User: The target is a FadR family transcriptional regulator from Nordella sp. HKS 07, possibly just one domain of it.
Target sequence: MRQVSERTARKSKVKLQAIAGALQPVNAGVAQSVVEQILDLVRTGMLRSGDRLPSERELIEILNISRPSLREAIRALSTLGVVETHHGGGGLCHRP
The binder is an antibody Fv, numbered sequentially along each chain.
Starting sequences: VH: QVQLVQSGAEVKKPGASVKVSCKASGYTSPYYSIHWVRQAPGQGLEWIGKIRPGDGKTHFNQKFEDRATLTVDRSTSTVYMELSSLRSEDTAVYYCAKPEAIGSAYWGQGTTVTVSS VL: DIQMTQSPSSLSASVGDRVTITCRTSGNILGLLAWYQQKPGKAPKLLIYNAKRLQDAVPSRFSGSGSGTDYTLTISSLQPEDFATYYCQHHFELPDTFGGGTKVEIK

Folding the sequences together gives this model.
């Protein structure tokens, strides 16, 4: 039980790091560029059901964007049903 | 290969209902909705609504909300669109479609529904 | 509701011409836009998703661009098989409305 739990947590951490590494800083059209990048991860299969996105704070740093721009993008993706945000600003998950 | 196969053509009288089926086959992502779109003769595409087969959650174009019903039979991978209180202007080809992420990558062959007295 | 204004409604062009079709939206859709090709008697075929991504097996002469409220489908060198009607559709908010279509006729 403990070994299986630790192995599962390690796999999730590796997947999260791979997802974070595939994201790129945004230059123009900030919210649209974020939407575009997340949808590309879904289409290529890097982001799948149950996967976590980096936290809001991490995404702001990785993408080099303002918090309002990120929230606009996340709202659009949430409305589309691609992501689900959790209370407290924890990790974001790709939903079916 | 994902395929969407729809039920055959229907001829109905005003005031009747029609129920069109859309069966998905091949590998499909569990992260999808089935959309319904219609096209009247010589006209453009009109979005009717969508259903998420996993939980049956539906959304409708307000224009159809009072008359359209979407249901799913998960055991057969079949979605149904029912349109009630038919009028002559409901004469159209009805399509089901499935997105891959954004944009409907897979389309049924269409079901012609003719409403005439 | 987001309204989609597609232009022109029709056009005629010669094989080899560059064709440009536009789709304007009543509000920012953040690039959540698809382009479809439809031939008579057939279901629509997805060409472009996310405003600018080419769908698998679609010829590279098709491209999409745009941001915010203005989007463009371009056919760089029109071919005889490109005779069709083209539609845009957004996926930003419900309902996922379509543009009115652009009929492309080959001279």
What is the site like?

Model: It is mostly helical, taking in target residues between Ala31 and Arg43 and between Glu72 and Leu80, along with Gly81, Val82 and the C-terminal His94, Arg95 and Pro96. It mixes hydrophobic, polar and charged side chains. All structures and outcomes here are computed, so they forecast binding without measuring it.

User: Each round is compared with the reference, the best design so far. What does VL F92Q, in CDR-L3, do to the starting design?

Model: Predicted binding is weaker. An aromatic ring gives way to a polar amide, but neither design is placed reliably on the target, so no contact explains the drop. The start remains the reference.

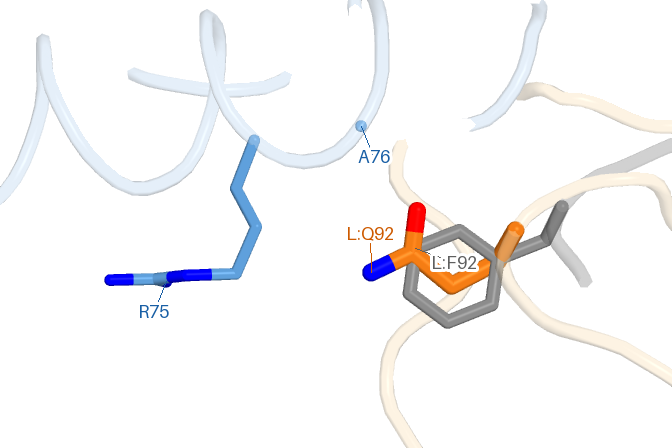
VL F92Q near target Arg75 and Ala76, with the old side chain in gray, the new in orange and target residues in blue. These views use one predicted model apiece and draw its polar contacts as dashes; only those that persist from model to model count as bonds in the text.

User: What about VH Y31V, R52F and I102L, one in each heavy-chain CDR, with VL L32S in CDR-L1?

Model: This is a poorer predicted binder, and the set is dropped. It removes a positive charge and reshapes several hydrophobic side chains, but the pose stays uncertain and no single change can be blamed.

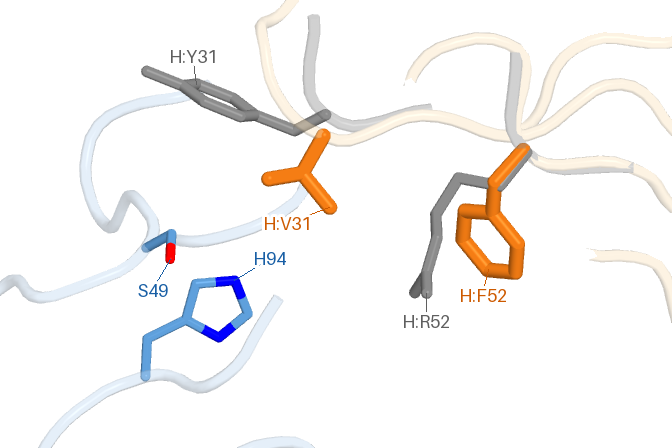
VH Y31V and R52F near target Ser49 and His94, with the old binder laid onto the new pose.

User: And VH E100L, in CDR-H3?

Model: The change is predicted to be harmful, so VH Glu100 stays. Leucine replaces an acid with a hydrocarbon, but without a dependable pose on either side, the cause is unclear.

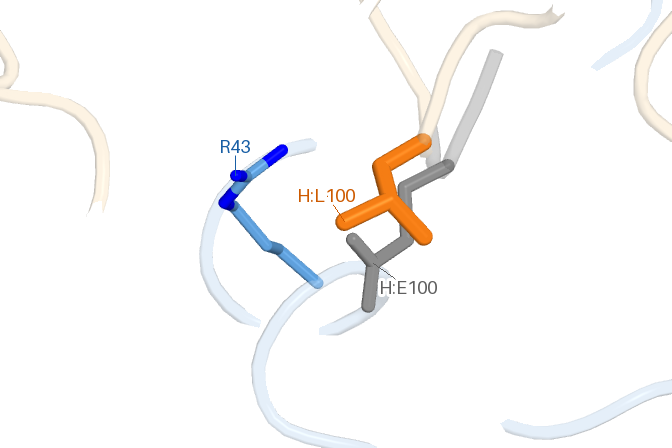
VH E100L near target Arg43.

User: How do VH R52M and I102E fare with VL G31L in CDR-L1 and R53D in CDR-L2?

Model: That variant is less likely to bind, by the model. It is more negatively charged and loses a flexible glycine. Again there is no trustworthy interface to read, and none of these changes is kept.

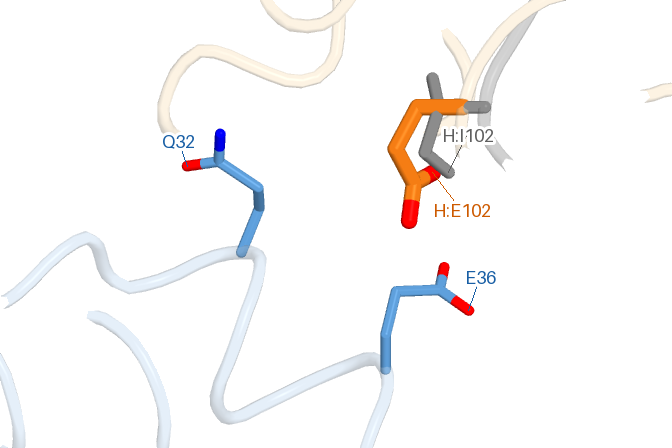
VH I102E near target Gln32 and Glu36, with the old binder laid onto the new pose.

User: What happens with VH Y31M alone, in CDR-H1?

Model: Predicted binding is stronger, and this becomes the reference. With tyrosine the placement is uncertain; with methionine the Fv settles into a defined pose, VH Met31 resting against target Pro96. A slim, flexible, nonpolar side chain may fit beside the proline ring more easily than an aromatic one.

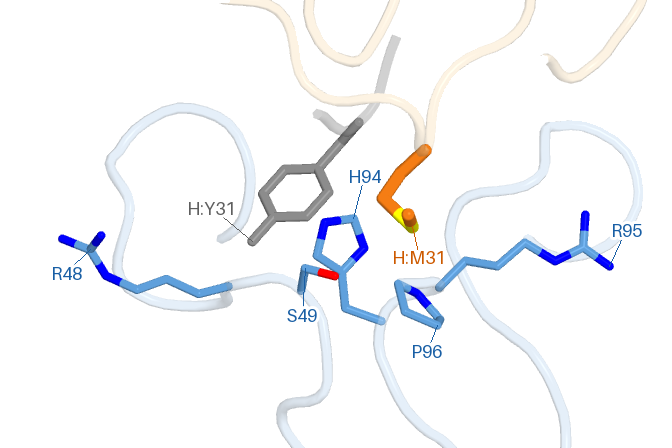
VH Y31M near target Arg48, Ser49, His94, Arg95 and Pro96.

User: From there, what does VL L30H do in CDR-L1?

Model: Predicted binding is much weaker, so the leucine stays. In the reference, VL Leu30 nestles among target Ala31, Gln32, Val35 and Glu72, spanning both helical stretches. With histidine, the model no longer settles on a pose. A flat, polar ring probably substitutes badly for a branched hydrocarbon there.

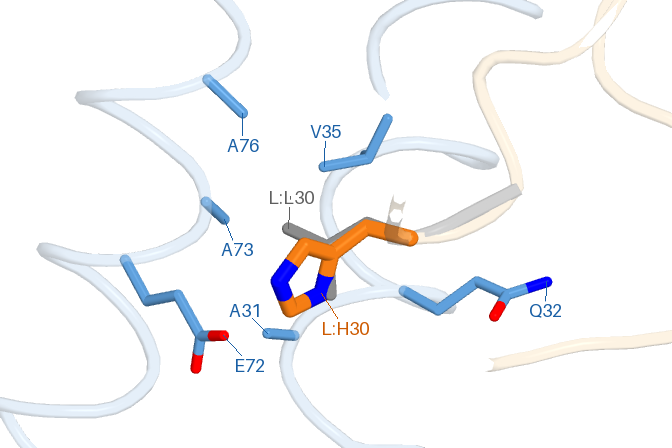
VL L30H laid onto the earlier design's pose, near target Ala31, Gln32, Val35, Glu72, Ala73 and Ala76.

User: Take VH R52S with VL L30F, Y49F and E93R. What comes of those?

Model: Together they are predicted to be harmful, and all are discarded. In the reference, VH Arg52 lies near the like charge of target Arg95, and VL Leu30 fills its niche. VL Tyr49, in the framework, leans on target Arg43 and hydrogen-bonds to it, while VL Glu93 in CDR-L3 grazes target Thr79. The variant has no reliable pose. Serine could ease a repulsion, but phenylalanine is bulkier than leucine and lacks tyrosine's hydroxyl. These effects cannot be separated.

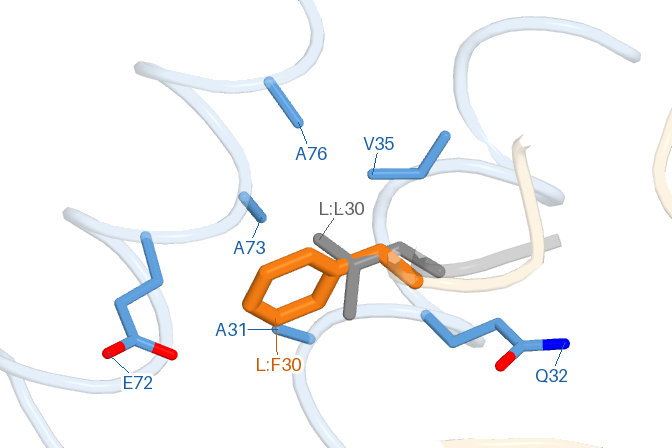
VL L30F near target Ala31, Gln32, Val35, Glu72, Ala73 and Ala76.

User: Back in CDR-H1, what about VH M31W?

Model: Tryptophan makes a poorer predicted binder, and methionine is retained. VH Met31 lies against target Pro96, whereas with tryptophan the placement becomes doubtful. Together with the tyrosine result, this suggests that large, rigid rings suit the position less well.

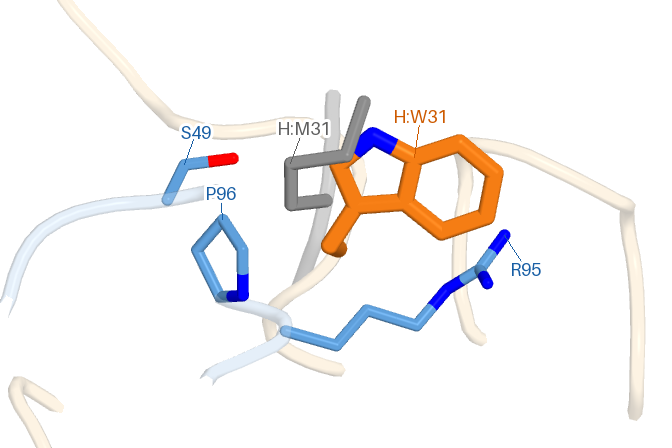
VH M31W near target Ser49, Arg95 and Pro96.

User: And VL L30E?

Model: The design is far less likely to bind, by the model, and the reference stands. Leucine's packing against target Ala31, Gln32, Val35 and Glu72 gives way to an unresolved pose. Glutamate would put a charge against nonpolar surface and near the acid of Glu72, both plausible penalties.

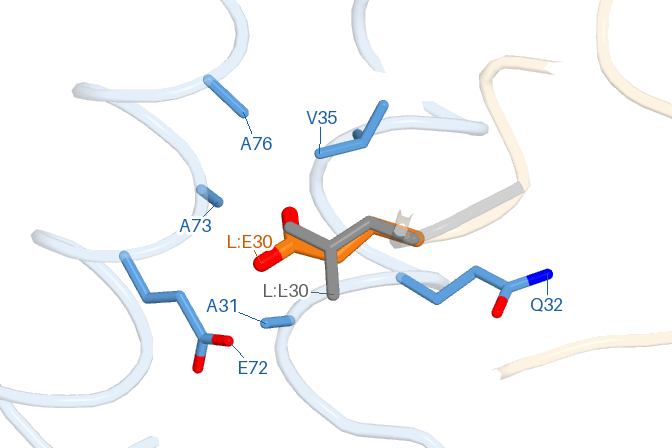
VL L30E laid onto the earlier design's pose, near target Ala31, Gln32, Val35, Glu72, Ala73 and Ala76.

User: What does VL L94M do in CDR-L3?

Model: It is predicted to be harmless, with no gain, and is not carried forward. Neither leucine nor methionine keeps up a contact with the target, which fits the lack of effect.

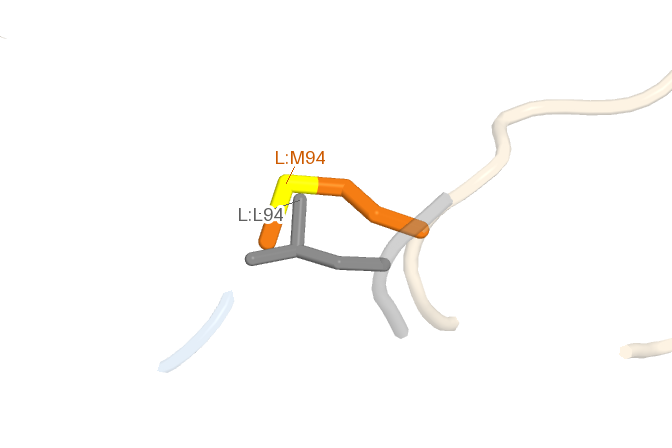
VL L94M, with no target residue close enough to be drawn.

User: How about VH T58I, in CDR-H2?

Model: Predicted binding is about the same, and threonine stays. Neither side chain consistently reaches the target, so the extra hydrophobic surface seems to have nothing to meet.

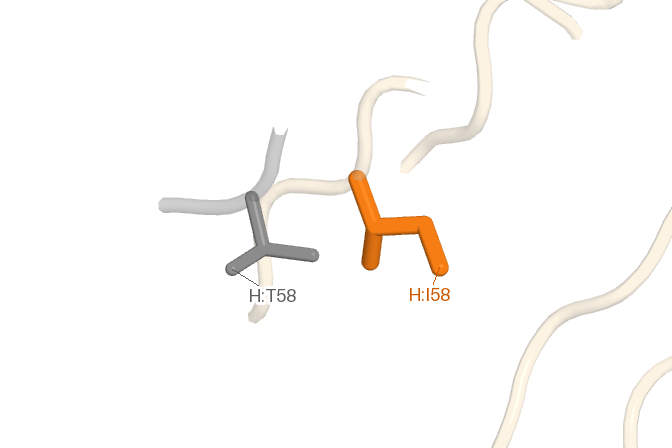
VH T58I, with no target residue close enough to be drawn.

User: And VH I102P, in CDR-H3?

Model: The variant is about as likely to bind, by the model, so the reference is unchanged. Proline sits against target Leu39 and Leu80 just as isoleucine does, suggesting that this patch accepts different nonpolar shapes. Elsewhere, hydrogen bonds from VL Gln55 to target Arg43 and from the VL Gly66 backbone to target Gln32 disappear, and VL Arg53 approaches the like charge of Arg43, all without a clear net cost.

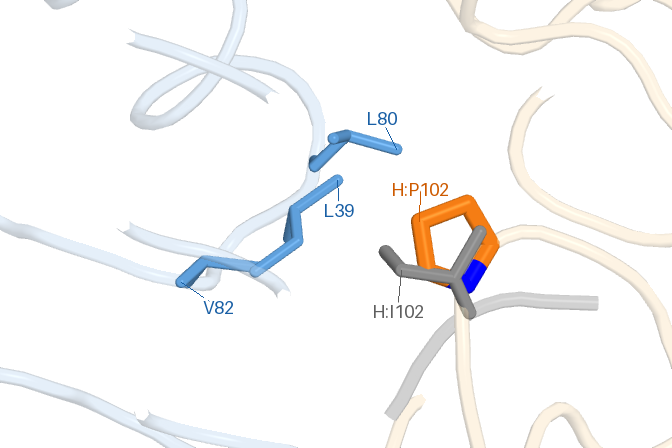
VH I102P near target Leu39, Leu80 and Val82.

User: What does proline do in CDR-L3, as VL L94P?

Model: It makes a better predicted binder, which becomes the reference. Leucine has no lasting target contact, and proline only brushes target Thr79, too little to explain the gain. Since methionine makes no difference here, proline's restriction of the backbone may be what helps, perhaps by steadying the loop.

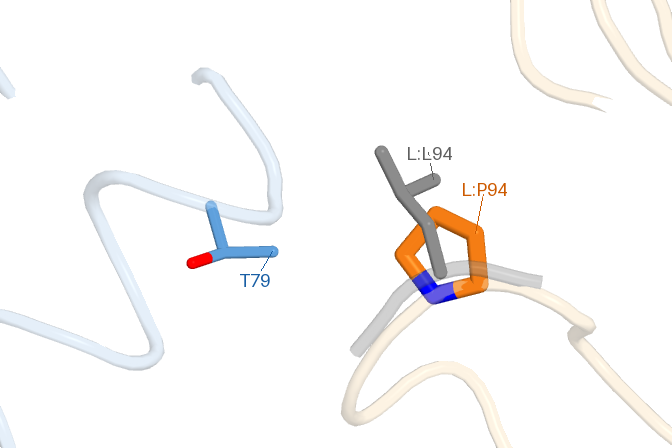
VL L94P near target Thr79.

User: How does VL F92Q fare on this reference?

Model: It is predicted to be very harmful, and phenylalanine stays. VL Phe92 presses against target Ala76, whereas glutamine only skims Ala76 and Thr79. Alanine's small side chain leaves a shallow nonpolar surface, which a broad ring probably covers better than an amide. That could also account for the direction of the first round.

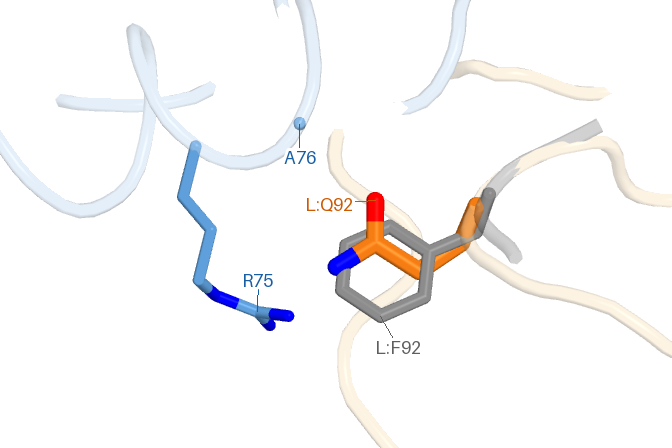
VL F92Q near target Arg75 and Ala76.

User: What about VH A101I, in CDR-H3?

Model: Predicted binding is stronger, and the change joins the reference. Alanine only just reaches target Leu39 and Leu80, while isoleucine makes firm contact with target Val42 and Arg43. The larger hydrophobic side chain probably fills space that alanine leaves empty. The gain comes despite losing the hydrogen bond from VL Gln55 to Arg43.

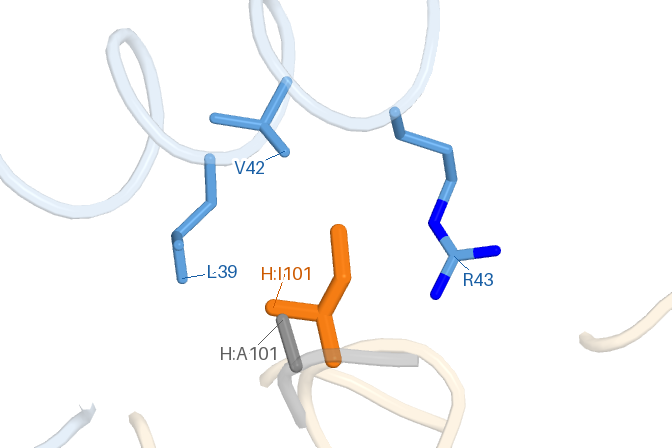
VH A101I near target Leu39, Val42 and Arg43.

User: What happens with VH G54E in CDR-H2 and I102V, together with VL L32I and F92Y?

Model: The combination is more likely to bind, by the model, and becomes the reference. VH Gly54 has no regular partner, but glutamate forms a salt bridge with target Arg95. The smaller VH Val102 keeps target Leu80 and gives up Leu39. VL Ile32 meets target Val35 and Leu80 as leucine does, and VL Tyr92 preserves the ring against target Ala76. Elsewhere, VL Asn50 comes to rest on Leu39, and VH Ile101 leaves Arg43. The salt bridge is an appealing explanation, but no variant isolates it.

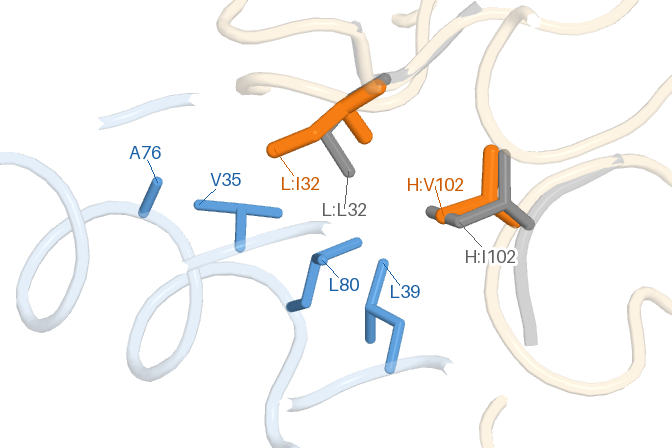
VL L32I and VH I102V near target Val35, Leu39, Ala76 and Leu80.

User: And VL L30V?

Model: Valine gives a poorer predicted binder and is not adopted. It keeps target Gln32 but loses leucine's contacts with Ala31, Val35 and Glu72. New hydrogen bonds, from VL Asn28 to target Glu72 and from VL Tyr92 to target Arg75, do not make up the difference. Valine is probably too short, so size appears to matter here as well as hydrophobicity.

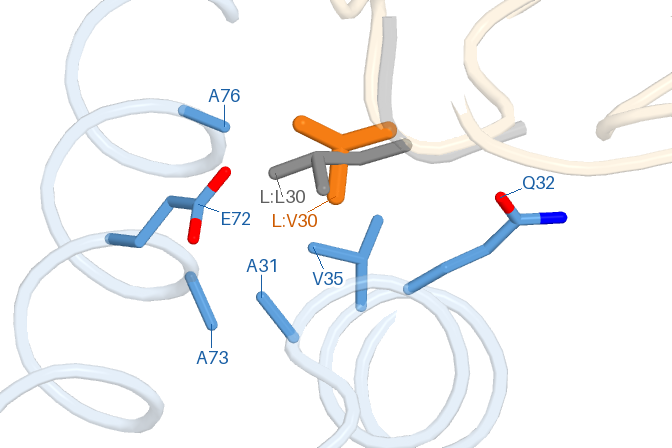
VL L30V near target Ala31, Gln32, Val35, Glu72, Ala73 and Ala76.

User: Which design is best overall?

Model: The one carrying VH Y31M, G54E, A101I and I102V with VL L32I, F92Y and L94P. Its predicted binding is far stronger than the start's, and the model is confident of its interface.
Final sequences: VH: QVQLVQSGAEVKKPGASVKVSCKASGYTSPMYSIHWVRQAPGQGLEWIGKIRPEDGKTHFNQKFEDRATLTVDRSTSTVYMELSSLRSEDTAVYYCAKPEIVGSAYWGQGTTVTVSS VL: DIQMTQSPSSLSASVGDRVTITCRTSGNILGILAWYQQKPGKAPKLLIYNAKRLQDAVPSRFSGSGSGTDYTLTISSLQPEDFATYYCQHHYEPPDTFGGGTKVEIK

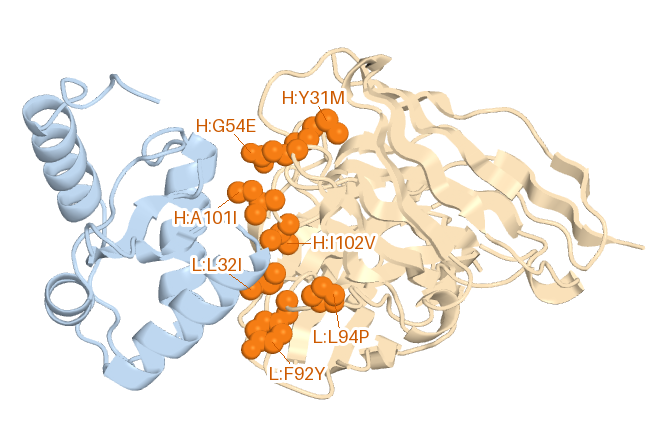
The whole final complex, with the target in pale blue, the binder in pale orange and side chains that differ from the start as orange spheres.

User: So what does this target want from a binder?

Model: The predictions favor well-fitted nonpolar side chains on its helical face. VL position 30 does best with leucine, against target Ala31, Gln32, Val35 and Glu72. VH 101 favors isoleucine over alanine, and in the final design it covers target Leu39, Val42, Leu80 and Val82. VL Ile32 meets Val35 and Leu80, while VH 102, also on Leu80, tolerates several compact nonpolar residues. VL 92 favors an aromatic ring over target Ala76.

Polar contacts surround this core, though none is tested alone. Target Gln32 hydrogen-bonds with VL Tyr71 and the backbones of VL Gly31, Gly66 and Gly68, and target Arg43 with VL Tyr49. VL Lys52 and Arg53 form salt bridges with target Glu36 and Asp40, respectively. VH Glu54 pairs with target Arg95, although the like-charged VH Arg52 remains against it. Methionine at VH 31 and proline at VL 94 are also predicted to help, though neither is among the final interface's main contacts.

The predictions argue against polar, acidic or shorter side chains at VL 30, glutamine at VL 92, large rings at VH 31 and, on the starting design at least, leucine at VH 100.